# Side-chain replacements in a minibinder against a Soja zinc-binding domain protein

The target is a reverse transcriptase zinc-binding domain-containing protein from Glycine subgen. Soja.

Target sequence: MEGAAAVTQEDCFAKLWSIKVPSKIAIFAWRLIRDRLPTRHKLQRRQVQVADTSCPLCRVEEENAGHLFFHCSKIQPLWWEAMSWINLKGAAPLTPKMNFNQHMGLQVDGVRSNRWQCWWLALTWSIWKTRNSIVFSNASFDANKVFEDAIFILWTWLRNYEKGFTEHFNYWSSNIRQSFCTTRGLL

Starting binder sequence: NRVLEMMELVGLSEYEFEEVLEKIMDMNKSEMKEYLEEFYEENGVDPEDAKEFRKWFLEIFFG

Structure prediction before any mutation:
């Protein structure tokens, strides 16, 4: 039924390689889209002995990439908040690739799509970093830190790669919703 | 990001680059260096281009 994924997927990587982020981030996203990150589910399938395959964040569901990044009860509120900035609604697609394609293909009047595309990368990266700190460094999950770190790293990318972006962090971050819109926030 | 630039630098198609990524993802730094050296020799990569690619690539995974 579902078509050959390899045949239909090649256009999404051309998009990924065009996004103005560090190479490390682009390669991370490639791994996420291809399901090549070492989540507990993937390690189990690679014959690595894993005693517990549950998500280290919620500790309820199995840790696969779709769950960790998009469907986990600890993570969904972050996406709901960010999507509210651009008045976007809807259920997250099942897979990371479908999620990437949905968000990278957005054509919504009044939204700065380049910044939203970078935001998707910033938030997914921050989620991965927090997941690794919990697994390997005994950190606790802190939703505000995940979000704040994603906002900060997005700012560094805009400063480095977006022509004409000169905002200082504190000033810019206090108006984060407006950063994603070309019109003033009207609600 | 410099992914397309680096693919062109060493003569890899996107498909070939993805195969390289899949091969090296679980290698340690020493294994990756050895793999890349064999790759450069087998594909006739100019030594200066190979040096630039190696620096960029290792920095992504170990820098």
């Amino acid at each position: 039924m579902e078509g050959a994924a390899a045949v239909t997927q090649e256009d999404c990587f051309a998009k990924l390689w065009s996004i103005k982020v560090p190479s490390k981030i682009a390669i991370f996203a490639w791994r996420l889209i291809r399901d090549r990150l070492p989540t507990r589910h993937k390690l189990q399938r690679r014959q690595v002995q894993v005693a517990d395959t549950s998500c280290p964040l919620c500790r309820v569901e199995e840790e696969n990439a779709g769950h960790l990044f998009f469907h986990c009860s600890k993570i969904q509120p972050l996406w709901w908040e960010a999507m509210s900035w651009i008045n976007l609604k809807g259920a997250a697609p099942l897979t990371p690739k479908m999620n990437f394609n949905q968000h990278m293909g957005l054509q919504v009047d009044g939204v700065r799509s380049n910044r939203w595309q970078c935001w998707w990368l910033a938030l997914t990266w921050s989620i991965w970093k927090t997941r690794n700190s919990i697994v390997f460094s005994n950190a606790s999950f802190d939703a505000n830190k995940v979000f704040e770190d994603a906002i900060f790293i997005l700012w560094t990318w805009l400063r480095n790669y977006e022509k004409g972006f000169t905002e200082h962090f504190n000033y810019w971050s206090s108006n984060i919703r407006q950063s994603f819109c070309t019109t003033r926030g009207l609600l | 990001n410099r992914v397309l630039e680096m693919m062109e630098l060493v003569g890899l198609s996107e498909y070939e680059f993805e195969e390289v990524l899949e091969k090296i993802m679980d290698m340690n730094k020493s294994e990756m260096k050895e793999y890349l050296e064999e790759f450069y020799e087998e594909n006739g990569v100019d030594p200066e281009d190979a040096k630039e690619f190696r620096k960029w690539f290792l920095e992504i995974f170990f820098g």

Every structure and every statement about binding here comes from computation, not measurement.

1. Replacing binder leucine 4 with isoleucine and glutamate 18 with aspartate gives a predicted loss against the template (the best design so far, here the starting binder). In the template, Leu4 in helix 1 rests against target Trp17, while Glu18 in helix 2 meets target Trp30 and forms a salt bridge with Arg34. The shorter aspartate may not reach that arginine, but the mutant has no reliable docked structure and the replacements cannot be judged separately.

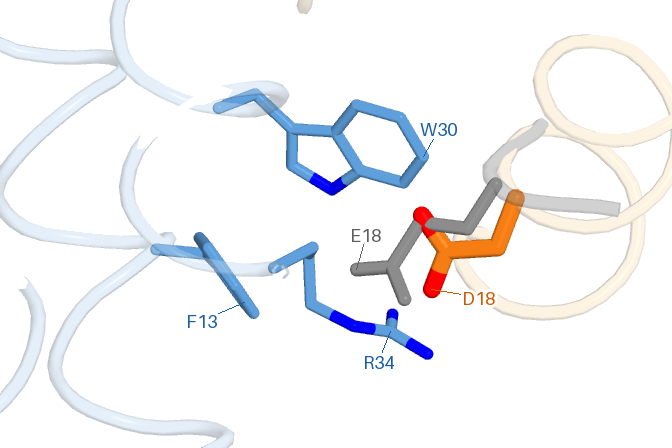
Glutamate 18 to aspartate, overlaid on the template's pose near target Phe13, Trp30 and Arg34, with the old side chain gray, the new one orange and target residues blue. Each close-up shows one of several predicted models, with close polar atoms joined by dashes; the text goes by what most predictions agree on, which may be fewer bonds.

2. Changing leucine 4 to arginine and aspartate 26 to glutamate leaves predicted binding about level. Arg4 gives up target Trp17 and only grazes Ala14. Loop residue 26 loses its salt bridge to target Arg46, and binder Met25 loses target Arg36. These contacts appear individually dispensable, unless the losses are somehow offset. The template is kept.

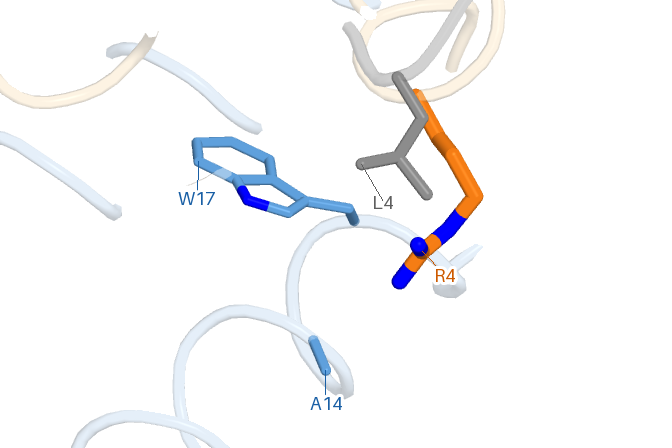
Leucine 4 to arginine, with target Ala14 and Trp17.

3. With arginine 2 changed to glutamate and methionine 7 to leucine, the mutant is expected to be a weaker binder. In the template, the backbone of Arg2 in the N-terminal loop hydrogen-bonds to target Ser23, and Met7 in helix 1 touches target Trp17. The mutant's placement is uncertain, and either the charge reversal or the branched leucine could be responsible.

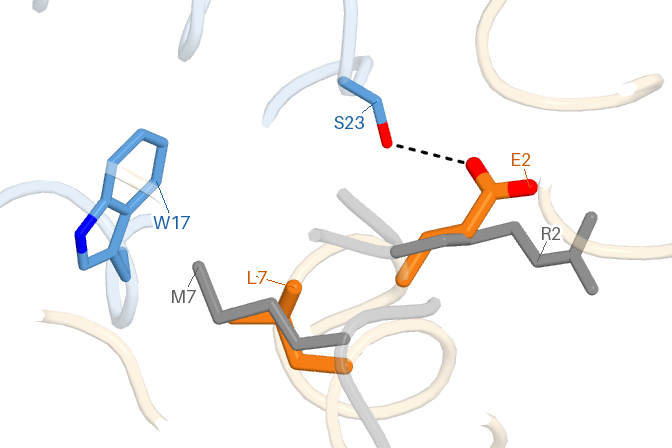
Arginine 2 to glutamate and methionine 7 to leucine, with target Trp17 and Ser23.

4. Isoleucine 60 to phenylalanine brings a large predicted loss. Ile60, in helix 4, fits against target Ser23, Lys24 and Ile27. The mutant cannot be placed with confidence, which suggests that this site suits a compact aliphatic side chain and lacks room for a rigid ring.

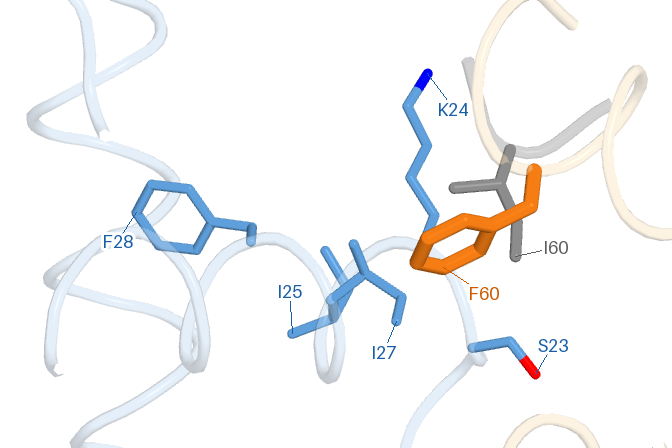
Isoleucine 60 to phenylalanine, overlaid on the template's pose, with target Ser23, Lys24, Ile25, Ile27 and Phe28.

5. The methionine 25 to alanine mutant is expected to bind more weakly. Met25, in helix 2, lies along target Arg31 and Arg36, whose long side chains offer nonpolar surface as well as charge. No dependable complex emerges with alanine, whose methyl group is probably too small to cover that surface.

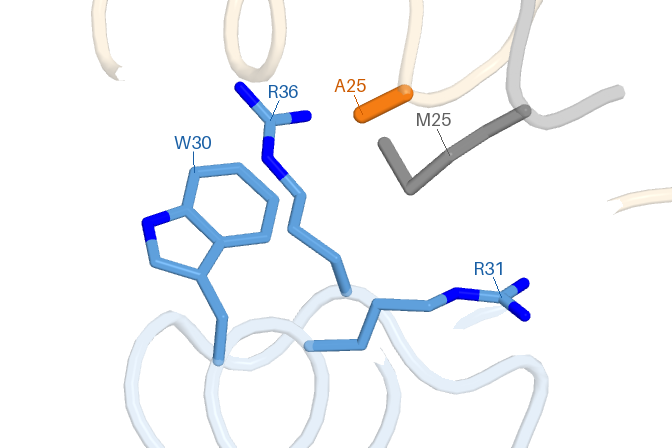
Methionine 25 to alanine, with target Trp30, Arg31 and Arg36.

6. Leucine 4 to tyrosine makes no appreciable predicted difference. Tyr4 preserves the contact with target Trp17 and adds a hydrogen bond to the backbone of target Ala14. Position 4 thus seems to accept varied side chains, and the extra bond brings no evident benefit. The template is unchanged.

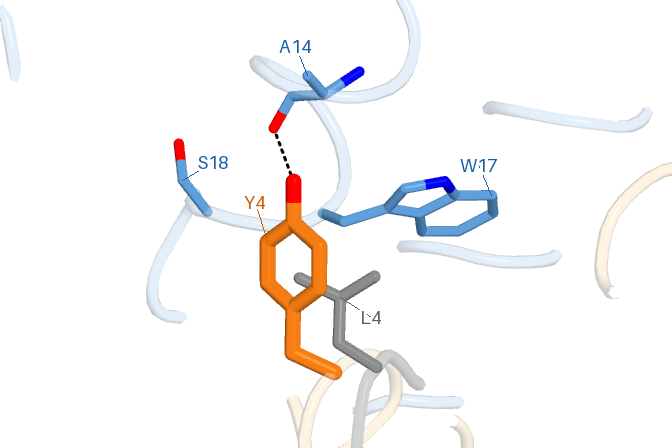
Leucine 4 to tyrosine, with target Ala14, Trp17 and Ser18.

7. Combining leucine 4 to alanine, glutamate 18 to arginine and leucine 21 to lysine is expected to yield a much weaker binder. Its docking is unresolved. Arg18 would put a positive charge where glutamate paired with target Arg34, and Lys21 would put another where leucine, in helix 2, covered target Ile27 and Trp30. Ala4 also offers less surface to target Trp17. Any of these could contribute.

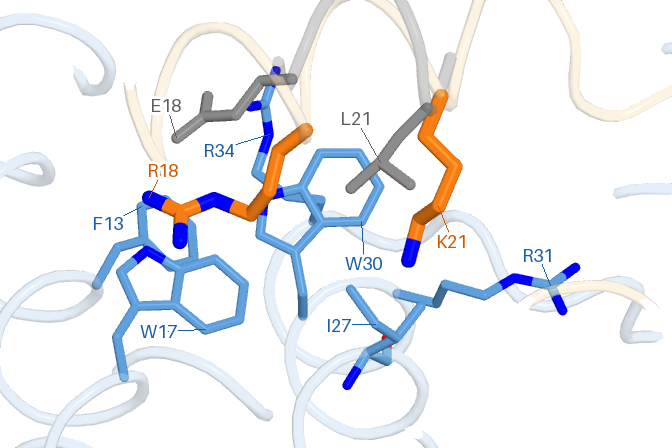
Glutamate 18 to arginine and leucine 21 to lysine, overlaid on the template's pose, with target Phe13, Trp17, Ile27, Trp30, Arg31 and Arg34.

8. Asparagine 1 to arginine, glutamate 18 to aspartate and aspartate 26 to glutamine together produce a large predicted loss. The template's terminal Asn1 hydrogen-bonds to the target backbone at Trp17, Ile19 and Val21, and nestles against Trp17, Ser23 and Ala26. Arginine may fit there poorly, while the other replacements threaten the salt bridges to target Arg34 and Arg46. With no trustworthy structure, the cause remains open.

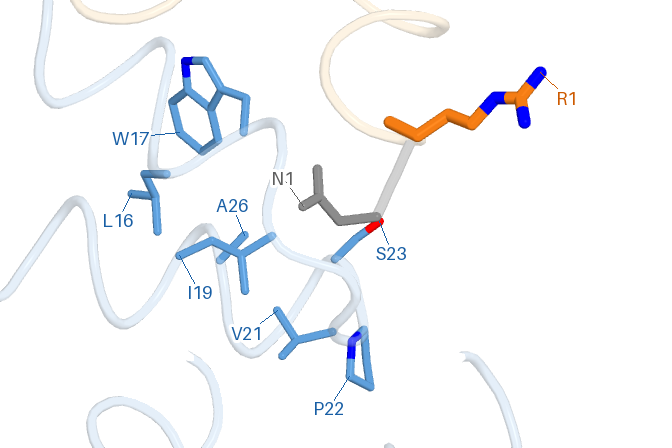
Asparagine 1 to arginine, overlaid on the template's pose, with target Leu16, Trp17, Ile19, Val21, Pro22, Ser23 and Ala26.

9. Replacing arginine 2 with phenylalanine makes for a far weaker predicted binder, with no well-defined binding mode. Arg2 engages target Ser23 only through its backbone, which phenylalanine shares, so the contacts do not explain the result. Mutant 3 also lacks this arginine, hinting that its charge or flexibility matters.

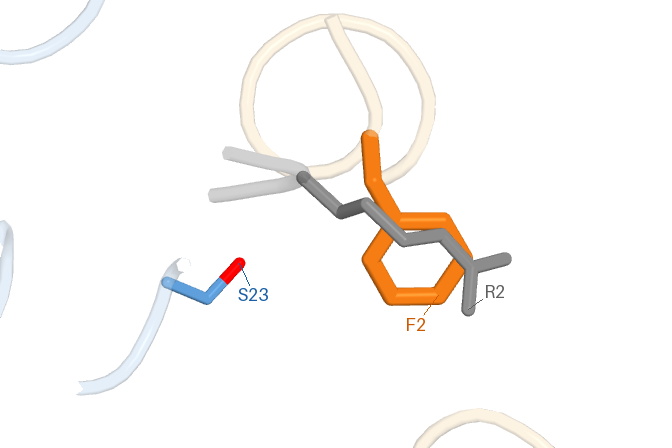
Arginine 2 to phenylalanine, with target Ser23.

10. For valine 3 to proline with glutamate 18 to aspartate, the predicted loss is large. Val3, at the start of helix 1, bridges target Trp17 and Ile27, and proline could distort the backbone there. The mutant's position on the target is unclear. All three mutants carrying Asp18 fare worse, although none tests it alone.

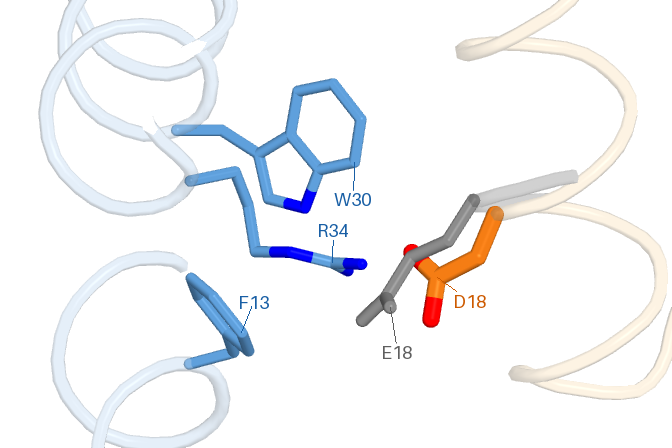
Glutamate 18 to aspartate, overlaid on the template's pose, with target Phe13, Trp30 and Arg34.

11. Methionine 25 to tyrosine gives a predicted gain. Tyr25 keeps the contact with target Arg36 and exchanges Arg31 for Trp30, while binder Phe17 gains contact with target Trp17. An aromatic ring can lie favorably against both arginine and tryptophan. Together with the alanine result, this suggests that the position rewards a broad side chain. The mutant becomes the template.

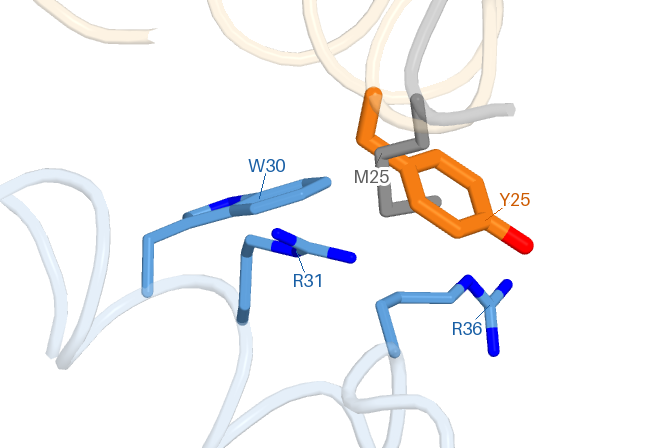
Methionine 25 to tyrosine, with target Trp30, Arg31 and Arg36.

12. The glutamate 14 to glutamine mutant is expected to be a stronger binder. In helix 2, Glu14 touches only target Ala14, whereas Gln14 also reaches Trp17, and binder Glu18 gains a hydrogen bond to that tryptophan. A neutral amide is plausibly easier than a carboxylate to settle against this nonpolar surface. Gln14 joins Tyr25 in the template.

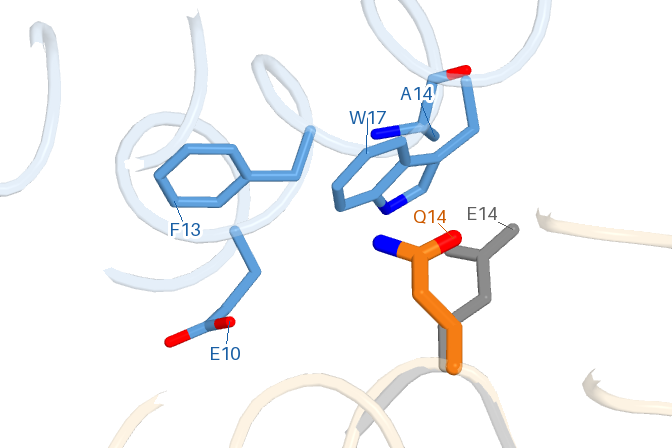
Glutamate 14 to glutamine, with target Glu10, Phe13, Ala14 and Trp17.

13. Leucine 4 to proline, glutamate 5 to glycine and glutamate 38 to arginine jointly give a predicted gain. Pro4 stays against target Trp17, though binder Met7 loses that contact. Positions 5 (helix 1) and 38 (helix 3) have no persistent contact with the target before or after. The contacts leave the gain unexplained, and no single replacement can be credited. All three are carried forward.

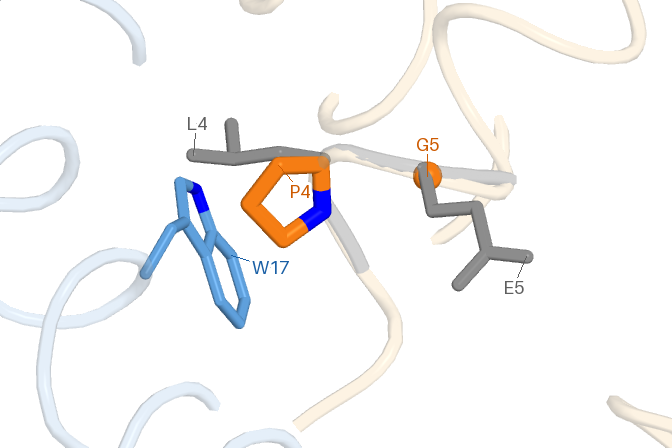
Leucine 4 to proline and glutamate 5 to glycine, with target Trp17.

14. Changing tyrosine 40 to serine and aspartate 49 to asparagine is expected to make a stronger binder. Neither position, in helices 3 and 4 respectively, consistently touches the target in either design. The effect is presumably indirect, perhaps through the binder's fold or charge. Both replacements enter the template.

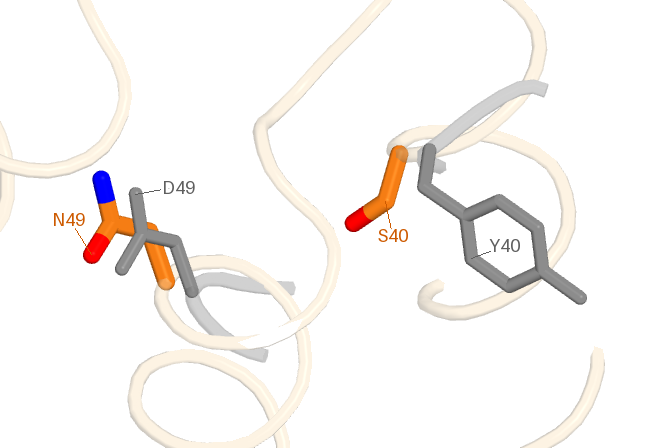
Tyrosine 40 to serine and aspartate 49 to asparagine, with no target residue near enough to be drawn.

15. With asparagine 1 replaced by histidine, predicted binding is essentially unchanged. His1 loses the hydrogen bonds to the target backbone and merely brushes Ser23. Binder Arg2 trades its bond to target Ser23 for one to the Ile19 backbone and meets target Lys20 and Tyr161. This rearrangement may compensate for the loss. The template retains Asn1.

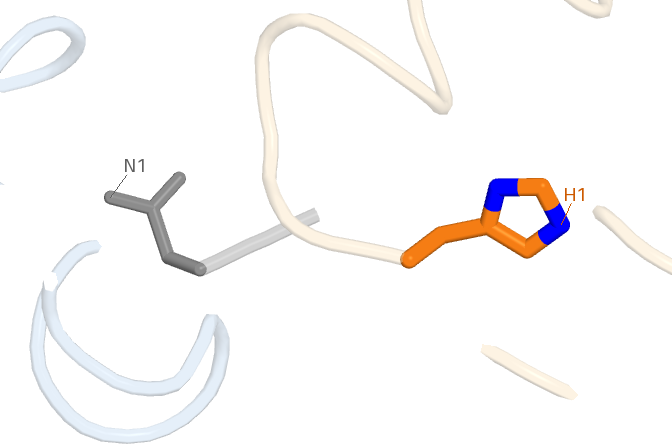
Asparagine 1 to histidine, with the template overlaid on the mutant's pose and no target residue near enough to be drawn.

16. Proline 4 to isoleucine yields neither a predicted gain nor a loss. Ile4 still meets target Trp17. Binder Met7 regains that tryptophan and binder Phe17 picks up target Ile27, while binder Val3 and Trp56 lose Ile27. The tolerance of isoleucine here points to Asp18 as the likelier liability in mutant 1, although the backgrounds differ. Pro4 stays.

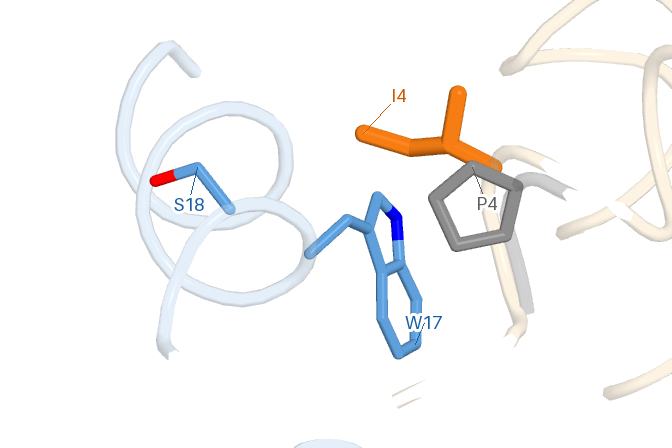
Proline 4 to isoleucine, with target Trp17 and Ser18.

The best design is mutant 14, which carries Pro4, Gly5, Gln14, Tyr25, Arg38, Ser40 and Asn49. It has a confidently modelled interface and is expected to be a much stronger binder than the starting design.

Final binder sequence: NRVPGMMELVGLSQYEFEEVLEKIYDMNKSEMKEYLERFSEENGVDPENAKEFRKWFLEIFFG

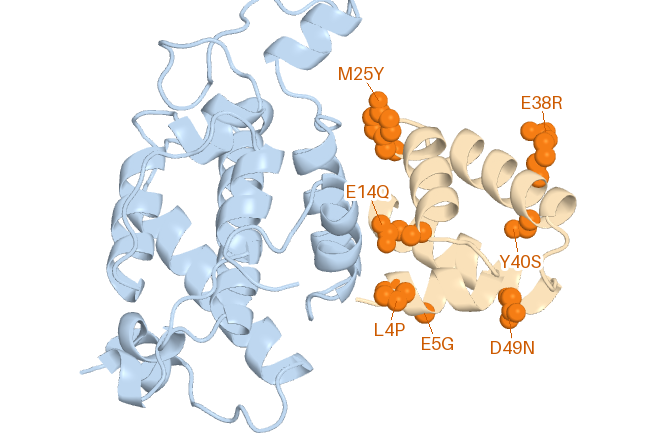
The final complex, with the target pale blue, the binder pale orange and side chains that differ from the start as orange spheres.

The predictions favor a binder that covers target Trp17, Ile27 and Trp30 with largely nonpolar side chains. Binder Val3, Pro4, Phe17 and Leu21 surround Trp17, with Leu21 also reaching Ile27 and Trp30. Trp56, Ile60 and Phe61 gather around Ile27, and Trp56 hydrogen-bonds to target Ser23. Neutral glutamine is favored over glutamate at binder position 14, and an aromatic ring at position 25 beside target Arg36. Position 4 is permissive.

Polar contacts complete the modelled interface. Binder Asn1 and Arg2 hold the target segment from Trp17 to Ser23, although histidine is tolerated at position 1. Binder Glu18 now meets target Phe13 and hydrogen-bonds to Trp17, Glu22 pairs with target Arg34 and Arg36, and Asp26 forms an apparently dispensable salt bridge with target Arg46.

The predictions most clearly disfavor phenylalanine at binder positions 2 or 60 and alanine at 25. Aspartate or arginine at 18, lysine at 21, proline at 3, arginine at 1, glutamate at 2 and leucine at 7 also warrant caution, though each appears only alongside other replacements.